Side-chain swaps in a nanobody against ZapA

The binder covered a mostly helical surface, with one short loop, on the cell division protein ZapA from Nitrososphaerota. All structures and outcomes described here were computed, and none was measured. Numbering runs sequentially along each chain, not by an antibody scheme.

Target sequence: MVTQSITVNGRNYTIILSEQTTMLVTRLRRLYNASYGDVESFDEISGAISSTINELRKHSINPEPREDDLDGVIQALLKLFEKKDANKS

Starting nanobody: QVQLQESGGGLVQAGGSLRLSCVASGRAVSDLMNVWFRQAPGKERKFVAAIFASLILYAESVKGRFTISRDNAKNTVHLQMNSLKPEDTAVYYCHSVNLVPNTHYWGKGTQVTVSS

Target residues are marked as such; all others are the binder's. Initially, M33, V35, F37, H95 and V97 gathered around target F42, while framework residues covered target Y36 and V39. CDR2 met target Y32, and CDR3 lay along target I49, S50 and R57. Each step was compared with the working design, the best up to that point.

Step 1. F52S+N102K lowered predicted affinity and was discarded. F52 had rested against target Y32 and I53, and N102 against target S50. The variant could not be placed reliably, so its contacts were unknown. Losing the aromatic ring was a plausible cause, though the added charge may also have mattered.

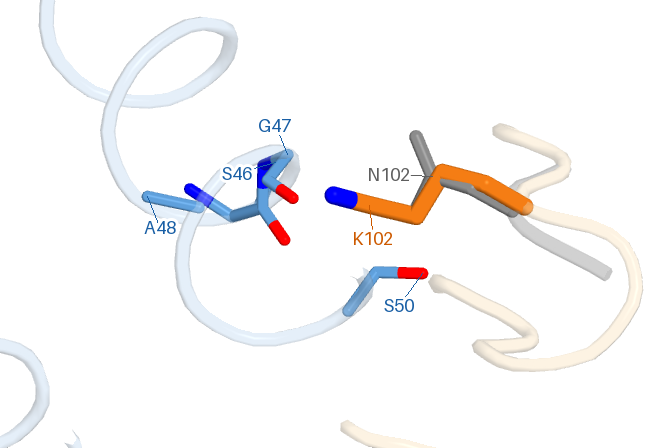
N102K overlaid on the earlier pose, with the old side chain gray, the new one orange, and target S46, G47, A48 and S50 blue. Each close-up shows one of several predicted models, with close polar atoms joined by dashes; the discussion ignores those that don't recur across predictions.

Step 2. With M33W+L57F, modelled binding appeared essentially unaffected, and neither swap was kept. W33 retained target F42, reached target S46 and I49, and hydrogen-bonded to target S50. Residue 57 exchanged target Y36 for target Y32 and I49. The pose shifted, and contacts lost by R45, A53 and L55 may have offset the gains.

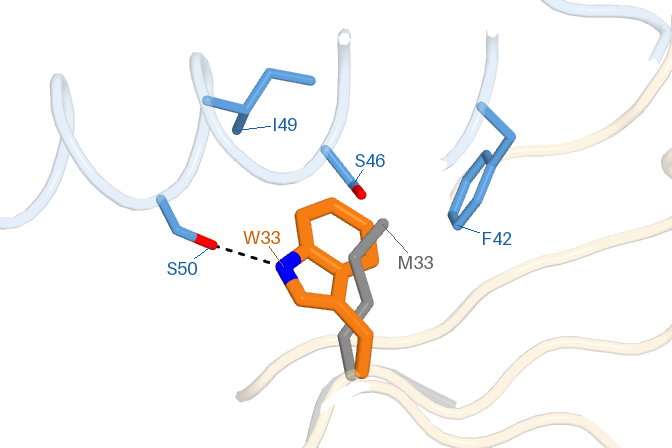
M33W with target F42, S46, I49 and S50, the old binder overlaid on the new pose.

Step 3. The R27N+N102T mutant was expected to bind far less avidly than the working design and was dropped. Neutral asparagine could not preserve the salt bridge from R27 to target E67, and threonine put a branched side chain where N102 had met target S50. Without a trustworthy pose, the cause stayed uncertain.

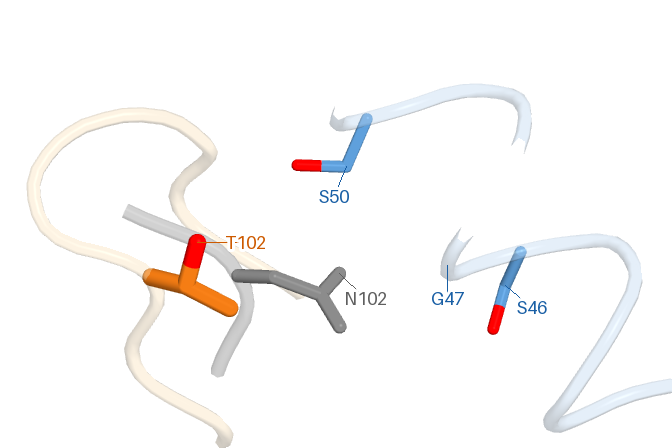
N102T with target S46, G47 and S50.

Step 4. Applied to the working design, S30K+I56F was predicted to be neutral and was not adopted. S30 had grazed target D71, and lysine only brushed target D68 and D71 despite its complementary charge. Neither side chain at position 56 engaged the target consistently.

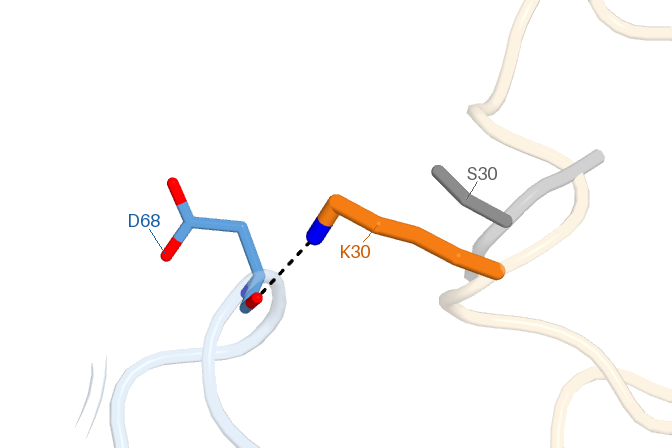
S30K with target D68.

Step 5. S30N+L55M brought a large predicted gain, and both swaps entered the working design. L55 had touched only target Y32, whereas the longer, flexible methionine also reached target R29 and L78. The backbones of A50, I51 and M55 gained hydrogen bonds to target Y32, and M33 settled against it. Residue 30 still only grazed target D71, which suggested, without proving, that position 55 mattered more.

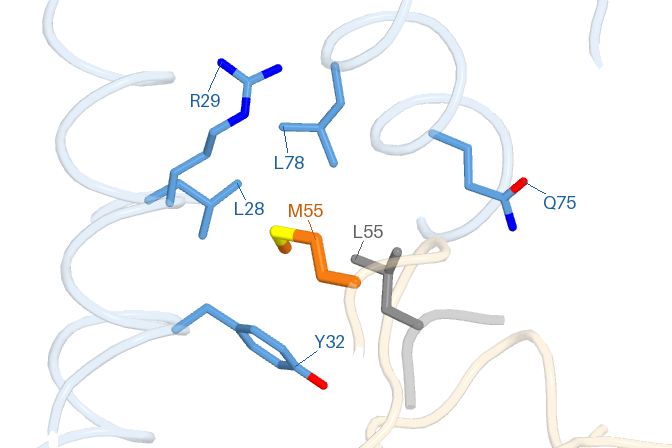
L55M with target L28, R29, Y32, Q75 and L78.

Step 6. F52W+L99I sharply lowered predicted affinity and was discarded. W52 kept the contacts with target Y32, I53 and I74, while I99 stayed on target I49 but left target I53. A50 and I51 lost their hydrogen bonds to target Y32, and A53 parted from target I74. The larger ring or altered branching may have disturbed the fit, but these modest changes did not fully explain the decline.

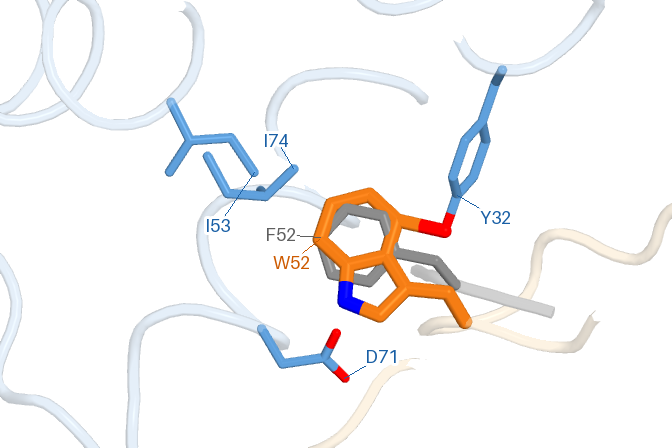
F52W with target Y32, I53, D71 and I74.

Step 7. With A50F+S54T, modelled binding appeared greatly diminished, and the pair was rejected. F50 lay against target Y32 and F42, but residues 50 to 52 lost their backbone hydrogen bonds to that tyrosine, and M33 lost touch with it. T54 also gave up the serine's hydrogen bond to target Q75. Crowding by the new ring was one possible explanation.

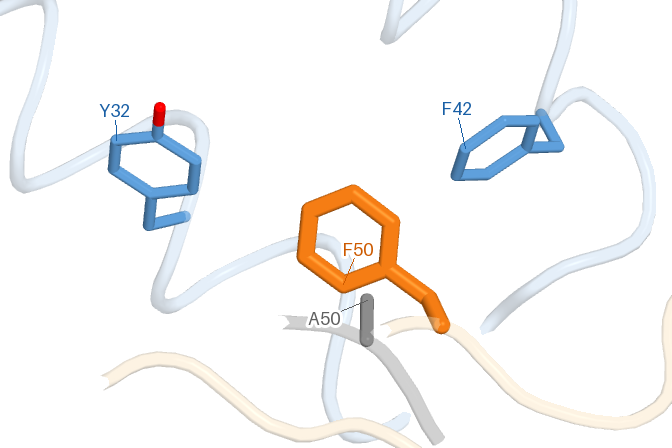
A50F with target Y32 and F42.

Step 8. The L57N+P101T mutant was expected to bind far more avidly and became the working design. L57 had leaned on target Y32, N33 and Y36. Asparagine stayed against target Y32 and hydrogen-bonded to the backbone of target Y32 and A34, so its amide probably suited the main chain exposed where helix turns to loop. T101 made no lasting contact, but V100 gained a backbone hydrogen bond to target N54, so removing proline may also have helped.

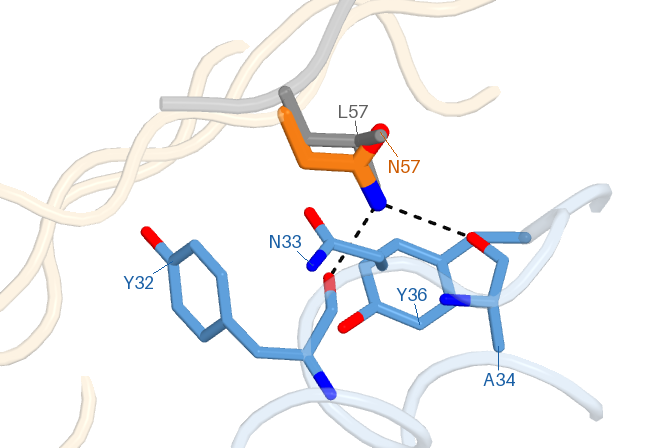
L57N with target Y32, N33, A34 and Y36.

Step 9. F52G+N57D was predicted to disfavor binding strongly and was dropped. Glycine removed the ring that had met target Y32, I53 and I74. D57 touched target Y36 but lost the hydrogen bonds to the target backbone, consistent with a carboxylate lacking the amide's donor group. Either change could have driven the decline.

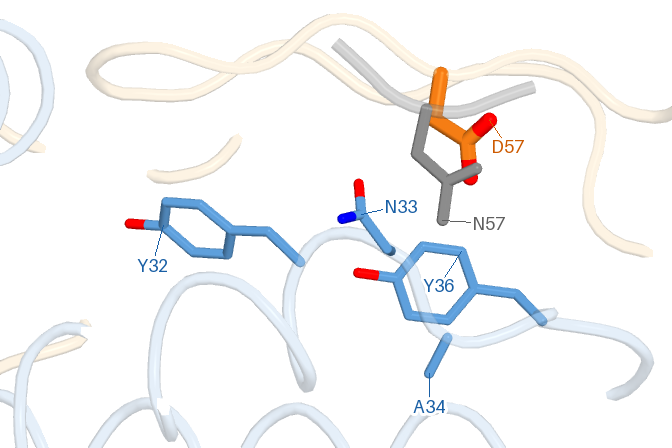
N57D with target Y32, N33, A34 and Y36.

Step 10. For S54G+M55I, the computed verdict was neutral, and the working design stood. I55 kept target Y32 and L78, along with its backbone hydrogen bond, but no longer reached target L28. G54 nearly lost touch with target Q75, although A53 picked up that contact and perhaps compensated.

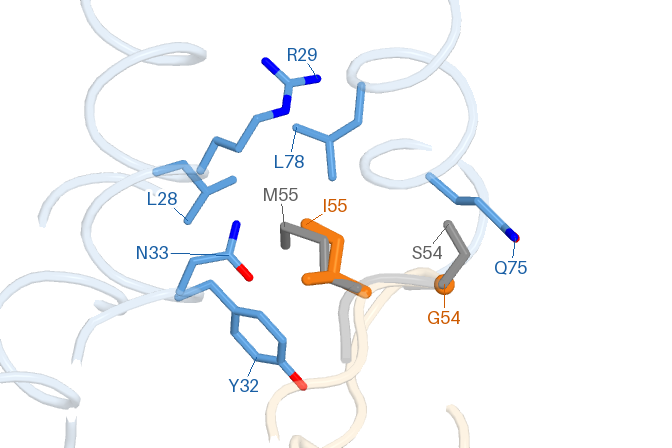
S54G+M55I with target L28, R29, Y32, N33, Q75 and L78.

Step 11. A28P+N30S left predicted affinity about level and was not kept. Residue 28 had no stable contact in either form, and residue 30 still skimmed target D71. That serine could return without evident cost further suggested that L55M had supplied the gain in step 5.

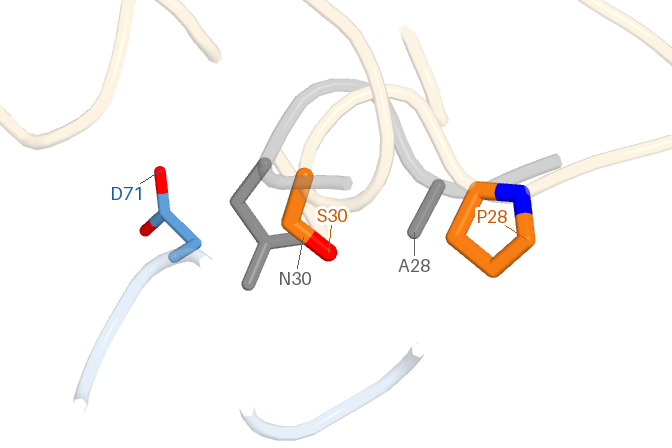
A28P+N30S with target D71.

Step 12. With N30R+M55H, modelled binding appeared unaffected, so the working design remained. R30 only brushed target D68 and D71. H55 kept target Y32 but lost target L28 and L78, and the backbone hydrogen bonds from residues 50, 51 and 55 disappeared. New contacts from A53, N57 and L99 may have compensated. Neither methionine's reach nor those bonds seemed indispensable, leaving step 5 only partly explained.

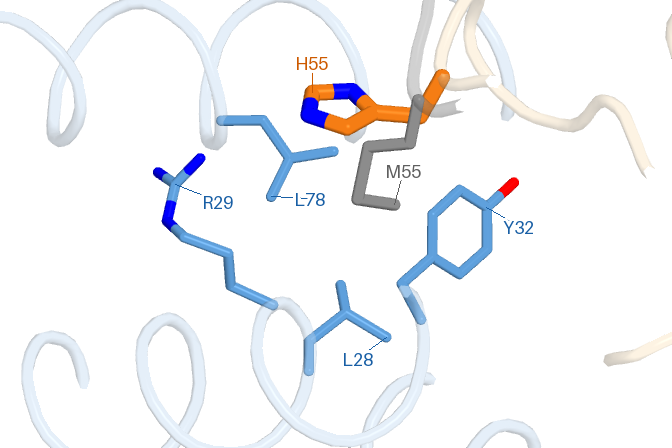
M55H with target L28, R29, Y32 and L78.

Step 13. The D31Y+A53H mutant was expected to bind less avidly and was rejected. D31 had touched target D68, whereas Y31 hydrogen-bonded to the backbone of target R66, E67 and L70. H53 hydrogen-bonded to target D71 and Q75 but lacked alanine's contact with target I74. The salt bridge from R27 to target E67 also broke, and these losses may have outweighed the new bonds.

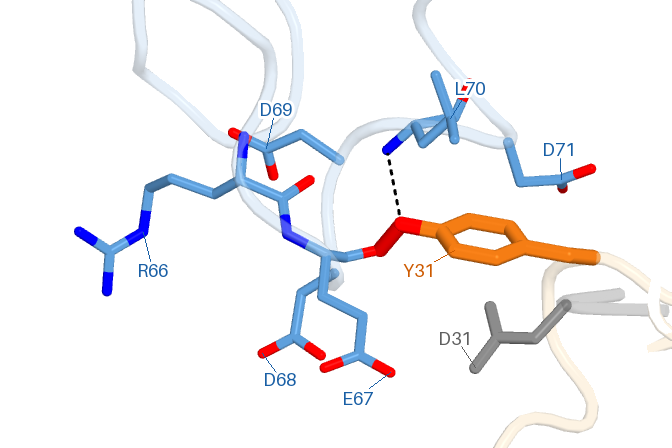
D31Y with target R66 through D71.

Step 14. Applied to the working design, R27W+D31E was predicted to be neutral and was not adopted. Tryptophan replaced the salt bridge by lying against target E67, and E31 touched target E67 and D68. A positive charge at position 27 therefore seemed dispensable, at least in this pairing.

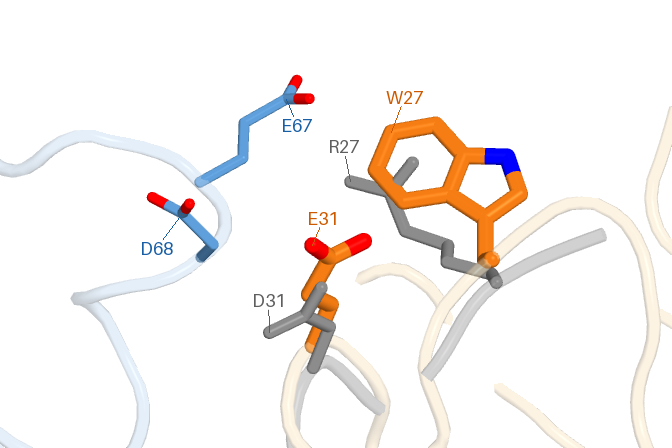
R27W+D31E with target E67 and D68.

Step 15. N57W+H95Y brought a predicted loss and was discarded. W57 lay against target Y32 and Y36 and hydrogen-bonded to the latter, but gave up asparagine's bonds to the target backbone. Y95 kept target F42 and added a hydrogen bond to target D43. M33, A50 and I51 lost their contacts with target Y32, suggesting that the added bulk unsettled this region.

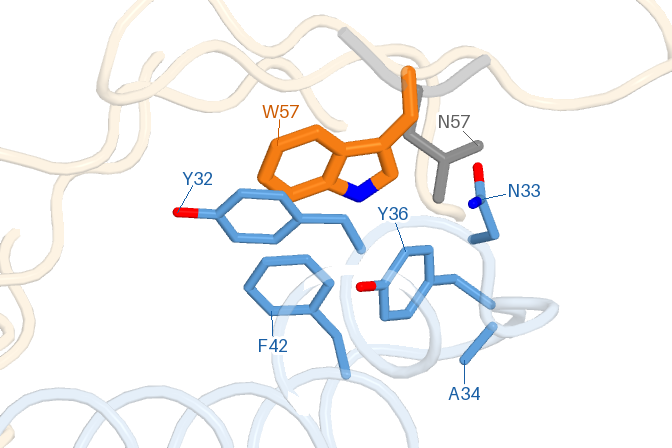
N57W with target Y32, N33, A34, Y36 and F42.

Step 16. T101V+N102L left predicted affinity about the same and was not kept. Residue 101 remained without a stable partner, while L102 retained target S50 and added target G47. H104 lost a hydrogen bond to target S46, perhaps cancelling any benefit.

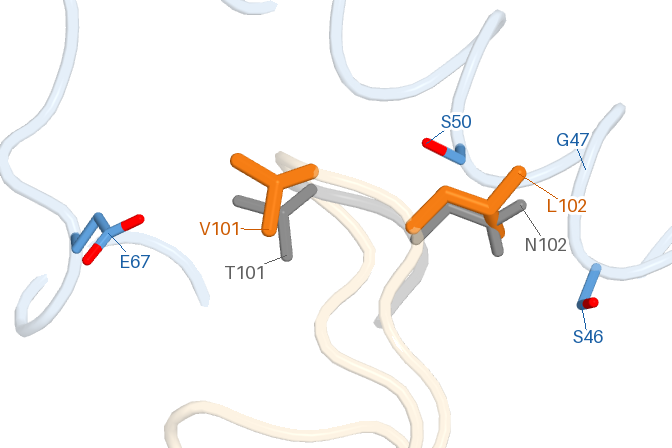
T101V+N102L with target S46, G47, S50 and E67.

The best design overall was that of step 8, carrying S30N+L55M+L57N+P101T. It was predicted to bind far better than the starting nanobody, and its interface was modelled with confidence.

Final sequence: QVQLQESGGGLVQAGGSLRLSCVASGRAVNDLMNVWFRQAPGKERKFVAAIFASMINYAESVKGRFTISRDNAKNTVHLQMNSLKPEDTAVYYCHSVNLVTNTHYWGKGTQVTVSS

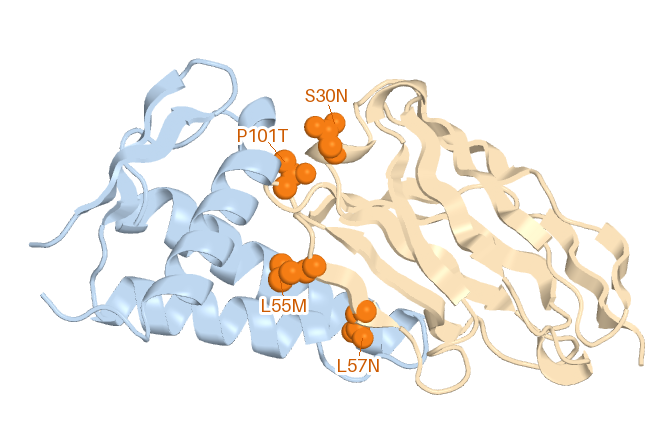
The final complex, with the target pale blue, the binder pale orange, and side chains that differ from the start as orange spheres.

The predictions favored a binder that fitted CDR2 closely around target Y32. This meant phenylalanine at 52 against target Y32, I53 and I74, alanines at 50 and 53, and asparagine at 57 to hydrogen-bond to the target backbone. Methionine at 55 appeared preferable to leucine, although variants with isoleucine or histidine did about as well. The rest of the interface rested on largely nonpolar or aromatic side chains, most never varied: M33, V35, F37, H95 and V97 on target F42, F47 on target Y36, W106 on target V39, and L99 on target I49.

Positions 28, 30 and 56 tolerated the swaps tried. The predictions disfavored variants with serine, glycine or tryptophan at 52, aspartate or tryptophan at 57, or rings at 50 or 53, as well as R27N+N102T. Because swaps came in pairs, these preferences remained inferences, and extra hydrogen bonds alone did not ensure stronger predicted binding.